# A nanobody against a Paracoccaceae VOC domain protein

The starting design is a 121-residue nanobody that sits on a VOC domain-containing protein from a Paracoccaceae bacterium, mainly through CDR2 and CDR3. All structures here are predicted, and every effect on binding is computed from them rather than measured.

Target: MIPNLAFKFSYTMVHLFHRKKGGIWFMMDSVHHGEPGLDQKMEKLKRNAIQLGEANLATLLVLPKNEISCSNIVIGQISGKLTPKRARQYLDQISNESTKDSSHDWFFEDGMVHFAVIPSETMEKAIEFSEKYGFKPSLTVGIPQSKKYDRVAIFKVHSSNNINVSELKRSPSEFEMEAVKLPKSASRDSQIIY

Starting nanobody: QVQLQESGGGLVQAGGSLRLSCAASGRTDSIAVMGWFRQAPGKEREFVAAISILLGTKNYADSVKGRFTISRDNAKNTVYLQMNSLKPEDTAVYYCAAIVVGSDGSLEDYWGQGTQVTVSS

Numbering is sequential along each chain, with no antibody scheme. In CDR2, Leu54 and Leu55 fill a largely hydrophobic patch between the target's strands and its helix running through Lys125, while Ser52, Thr57 and Asn59 gather around target Tyr11. CDR3 reaches target His32 and the C-terminal stretch around Ile192.

## CDR2 and the target's C-terminus

Step 1 is Ser52Thr. The CDR2 serine lies against target Tyr11 and hydrogen bonds to its backbone. The Ser52Thr mutant is predicted to bind less avidly than the starting design, which remains the template for further mutations. No reliable pose emerges, so crowding by the added methyl group is only a guess.

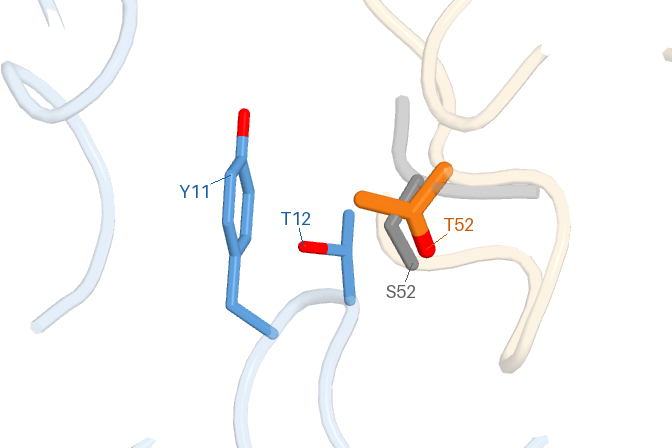
Ser52Thr beside target Tyr11 and Thr12, with the old side chain gray, the new one orange and target residues blue. Only one of the repeated predictions is pictured each time, with dashes for its possible hydrogen bonds; only those that persist from model to model count as bonds in the text.

Step 2 is Leu55Val. This leucine sits in a pocket formed by target Phe9, Pro64, Thr122, Lys125 and Ala126. With Leu55Val installed, the nanobody is expected to prove a far inferior binder, and leucine stays. The complex cannot be modelled with confidence; valine is plausibly too short to fill the pocket.

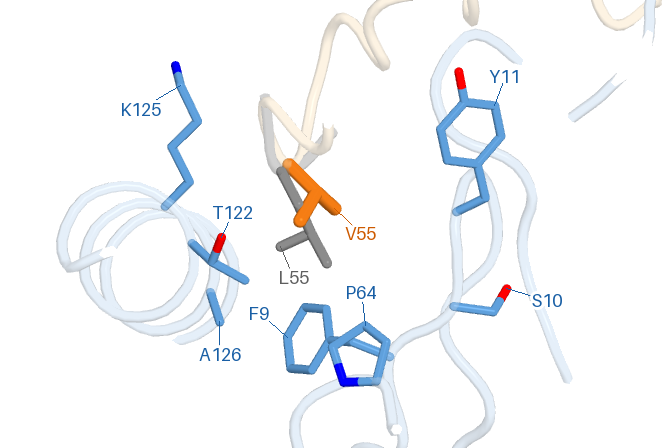
Leu55Val laid onto the earlier pose, with target Phe9, Pro64, Thr122, Lys125 and Ala126.

Step 3 is Ile99Leu, in CDR3, where isoleucine rests on target Ile192 and Tyr194. Once Ile99Leu is made, the modelled interaction is roughly preserved, and the template is unchanged. Leucine keeps target Ile192 but loses Tyr194, while binder Val33 gains contact with Ile192, perhaps an even trade.

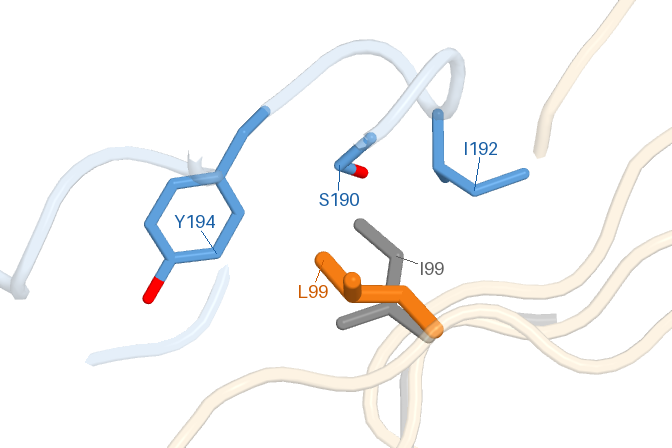
Ile99Leu near target Ser190, Ile192 and Tyr194.

## CDR2 from target Tyr11 to the helix

Step 4 is Thr57Ile. The threonine touches target Tyr11 and Glu67 and hydrogen bonds to the latter. After Thr57Ile, the binder is predicted to hold on more tightly, and this becomes the template. Isoleucine keeps both neighbours without the hydrogen bond, and binder Asp109 loses some contact with target Ser190 and Gln191. More nonpolar surface against the tyrosine ring probably outweighs these losses.

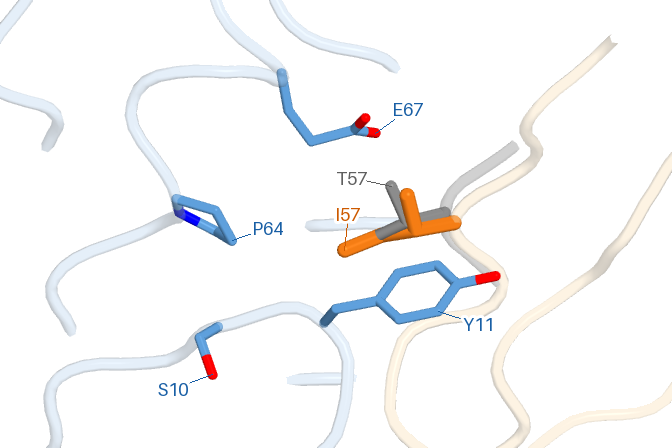
Thr57Ile with target Tyr11, Pro64 and Glu67.

Step 5 tries Leu55Val on the new template, where the leucine occupies the same pocket. The mutant is expected to bind less avidly and is set aside. Valine retains target Phe9 and makes a backbone hydrogen bond to Thr122, but gives up packing with the rest of the pocket. Gains elsewhere, including a hydrogen bond from binder Asn74 to target Lys125, apparently cannot offset the shorter reach.

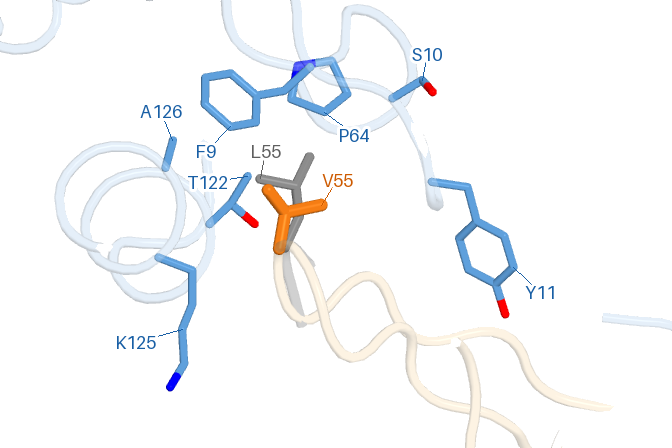
Leu55Val with target Phe9, Pro64, Thr122 and Lys125, the old binder laid onto the new pose.

Step 6 is Ile57Leu, changing the branching of the side chain that meets target Tyr11 and Glu67. With Ile57Leu installed, the design is computed to be an inferior binder, so isoleucine stays. Leucine keeps those contacts and adds target Pro64 and Thr122, so the contacts do not explain the decline. A beta-branched shape may suit the local backbone better.

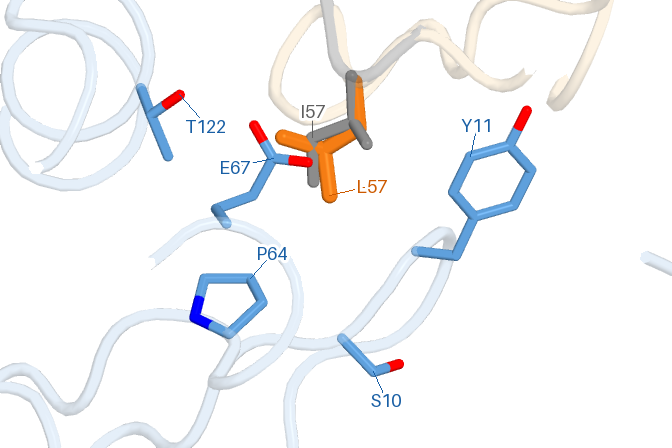
Ile57Leu with target Tyr11, Pro64, Glu67 and Thr122, the old binder laid onto the new pose.

Step 7 is Leu54Tyr. The leucine nestles among target Thr12, Met13, Val14, His33 and Phe129. Once Leu54Tyr is made, the predicted interaction is severely undermined, and the mutation is dropped. The binder finds no convincing placement; a rigid ring with a polar tip probably does not fit this mostly nonpolar site.

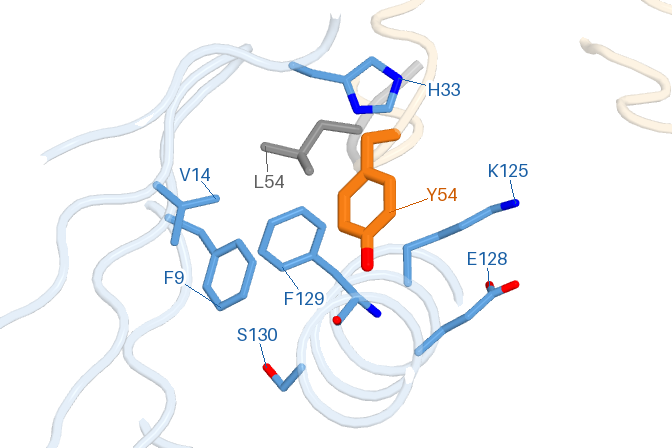
Leu54Tyr laid onto the earlier pose, with target Phe9, Val14, His33 and Phe129.

Step 8 is Gly56Trp, at a CDR2 glycine that only grazes target Glu121. After Gly56Trp, the binder is expected to grip more tightly, and the tryptophan joins the template. Its ring lies against target Glu121 and Lys125, and binder Lys58 gains a salt bridge to Glu121. The indole likely covers the aliphatic stems of these helix residues, a surface glycine leaves bare.

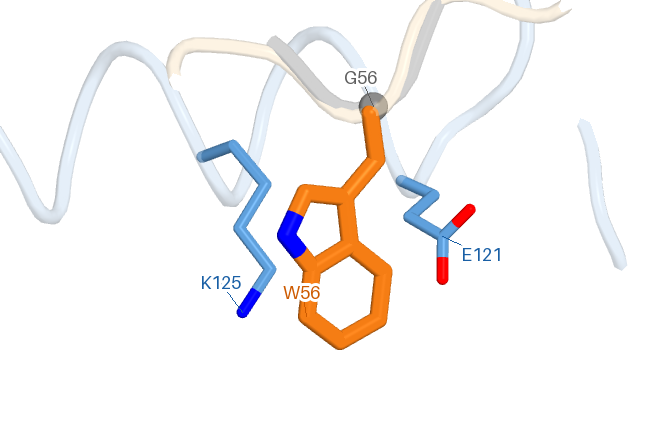
Gly56Trp with target Glu121 and Lys125, the old binder laid onto the new pose.

## CDR3 and the residues around target Tyr11

Step 9 is Leu107Ser, in CDR3, where leucine lightly brushes target His32 and Ser187. The Leu107Ser mutant is predicted to bind less avidly, and the template stands. Serine just reaches target Ser190, and binder Ala32 gains target Thr12, but binder Val101 loses target Gly34 and Glu35. The cost may be indirect, through a shift of the loop.

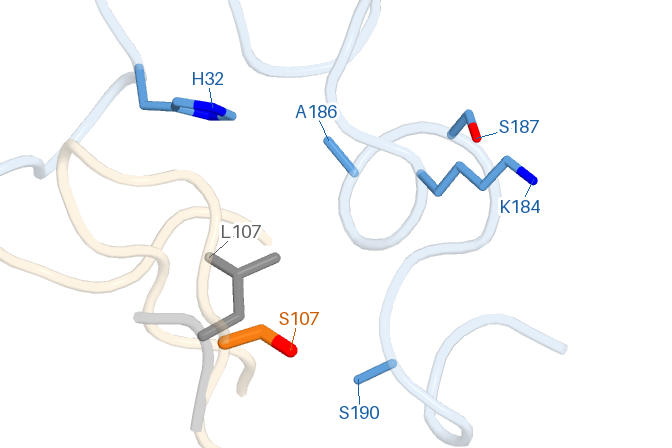
Leu107Ser near target His32, Ser187 and Ser190.

Step 10 is Ile57Thr, restoring the original residue where isoleucine meets target Tyr11 and Glu67. With Ile57Thr installed, the nanobody is modelled as an inferior binder, and isoleucine is retained. Threonine touches the same residues, now without its earlier hydrogen bond, which again suggests that nonpolar bulk helps here.

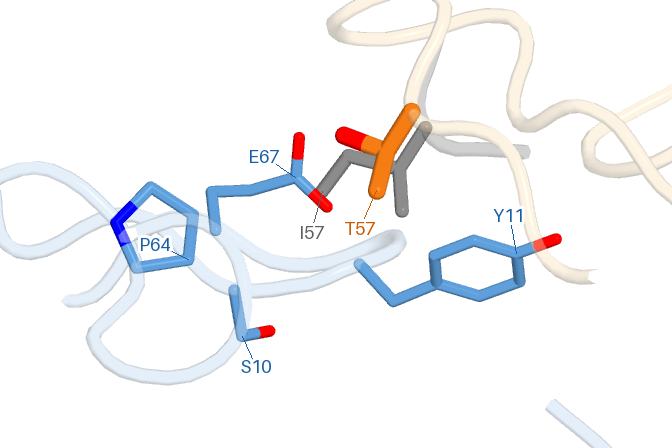
Ile57Thr with target Tyr11, Pro64 and Glu67.

Step 11 is Ser52Thr + Ile99Asp + Leu107Ser + Asp109Arg. In the current template, Ser52 still bonds to the backbone of target Tyr11, and Ile99 now rests on target Ser190 and Ile193. Binder Leu107 skims target His32 and Ser187, and Asp109 has no stable partner. Once these mutations are made, the computed interaction is strengthened, and all four enter the template.

Thr52 keeps the hydrogen bond and adds target Thr12. In CDR3, Asp99 only grazes target Ile192 and Ile193, Ser107 makes no lasting contact, and Arg109 hydrogen bonds to the backbone of target Ile192. Binder Gly105 gains a backbone hydrogen bond to target Arg188, binder Val33 trades target Tyr11 for Ile192, and binder Asn59 loses its bond to Tyr11. No single mutation can take the credit. Ser52Thr and Leu107Ser were each unfavorable alone, so their effects either depend on context or are outweighed here.

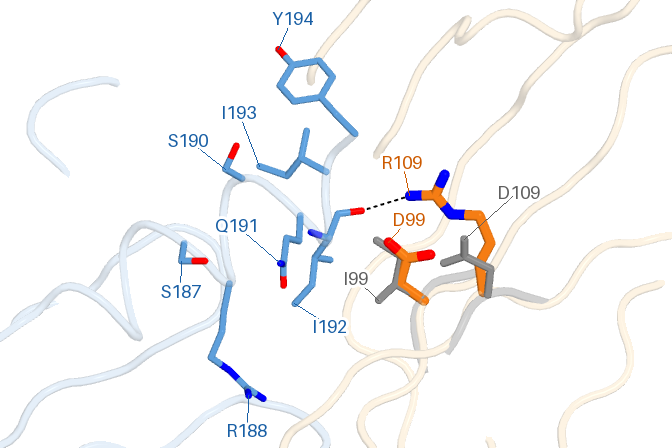
Asp109Arg and Ile99Asp with target Arg188, Ser190, Ile192 and Ile193.

## The CDR2 pocket and the base of CDR3

Step 12 is Leu55Phe. The leucine is still enclosed by target Phe9, Pro64, Thr122, Lys125 and Ala126. After Leu55Phe, the binder is predicted to hold on far more loosely, and leucine stays. There is no trustworthy pose to inspect, but the ring is probably too bulky for the pocket.

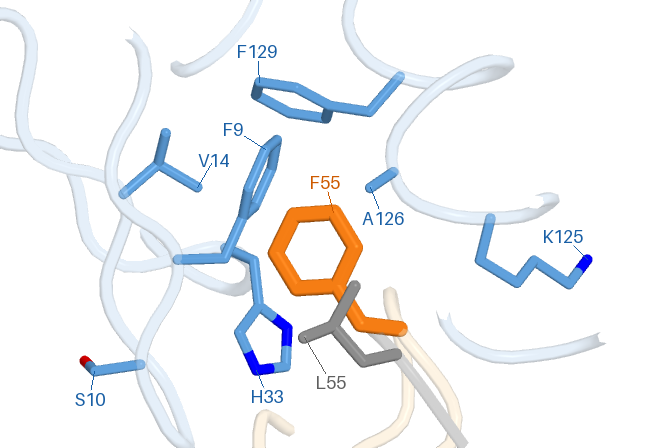
Leu55Phe with target Phe9, Lys125, Ala126 and Phe129.

Step 13 is Leu55Asn, placing an amide of roughly leucine's shape in that same pocket. The Leu55Asn mutant is expected to bind far less avidly and is not kept. Its placement is uncertain too. Burying an amide without hydrogen-bond partners is costly, so the site seems to need hydrophobicity as well as fit.

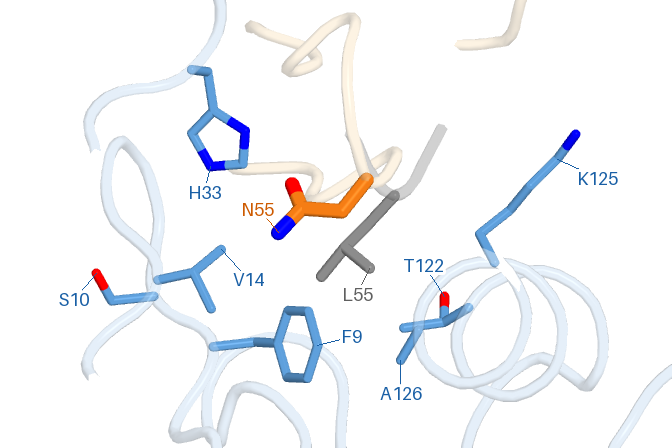
Leu55Asn with target Phe9, Thr122, Lys125 and Ala126.

Step 14 is Arg109Asn, at the CDR3 arginine that bonds to the backbone of target Ile192. With Arg109Asn installed, the design is predicted to prove an inferior binder, and arginine remains. Asparagine finds no steady partner, and binder Thr52 loses target Thr12. Arginine's long reach to the backbone likely matters in this template.

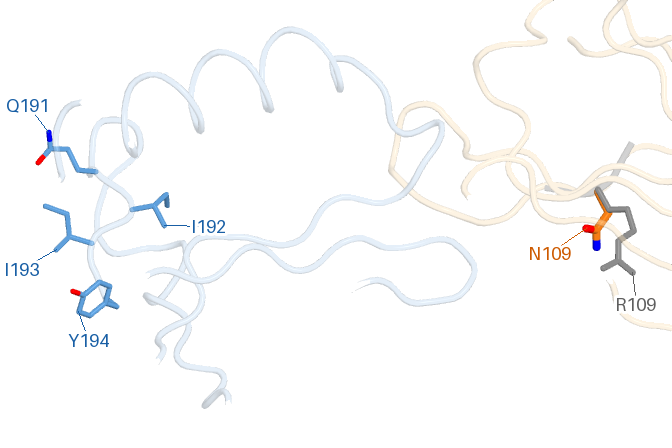
Arg109Asn beside target Gln191, Ile192, Ile193 and Tyr194.

Step 15 is Asp29Pro + Leu55Phe + Ile57Glu + Ser107Asn. Asp29, in CDR1, scarcely meets target Gly34; Leu55 fills its pocket; Ile57 lies on target Tyr11 and Glu67; and Ser107 has no regular contact. Once these mutations are made, the modelled interaction is greatly undermined, and the template is unchanged. No dependable pose results. Leu55Phe alone could account for this, though binder Glu57 may also repel target Glu67.

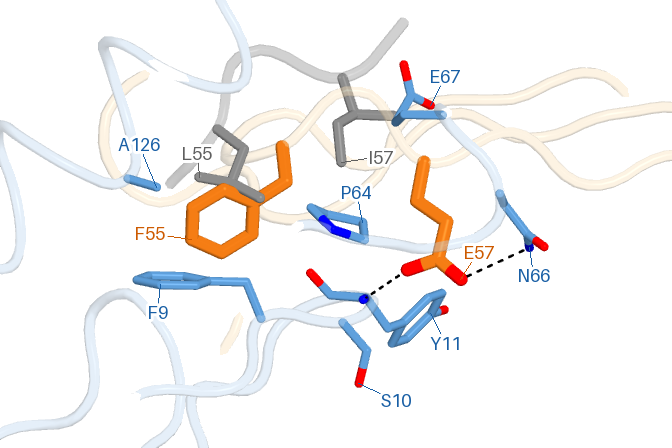
Leu55Phe and Ile57Glu with target Phe9, Tyr11, Pro64 and Glu67.

## The whole interface

The best design is the step 11 template, carrying Ser52Thr + Gly56Trp + Thr57Ile + Ile99Asp + Leu107Ser + Asp109Arg. Its interface is modelled confidently, and it is predicted to bind far better than the start.

Final nanobody: QVQLQESGGGLVQAGGSLRLSCAASGRTDSIAVMGWFRQAPGKEREFVAAITILLWIKNYADSVKGRFTISRDNAKNTVYLQMNSLKPEDTAVYYCAADVVGSDGSSERYWGQGTQVTVSS

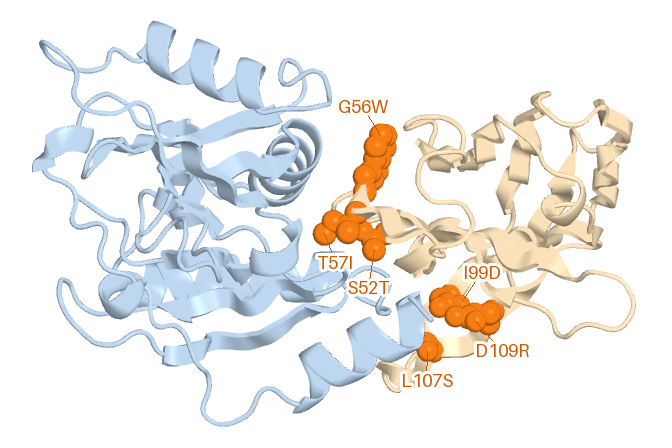
The final complex, with the target pale blue, the binder pale orange and side chains that differ from the start as orange spheres.

The predictions favor a binder anchored by a hydrophobic CDR2. Leucines at 54 and 55 fit around target Phe9, tryptophan at 56 covers target Glu121 and Lys125, and isoleucine at 57 lies against target Tyr11. Polar contacts frame this core: a small hydroxyl residue at 52 bonds to the backbone of target Tyr11, Lys58 pairs with target Glu121, and arginine at 109 reaches the backbone of target Ile192.

They disfavor shorter, aromatic or polar replacements at 55, tyrosine at 54, threonine or leucine at 57, and asparagine at 109. Position 99 appears more tolerant. Threonine at 52 and serine at 107 are supported only together with Asp99 and Arg109, and are disfavored as isolated changes.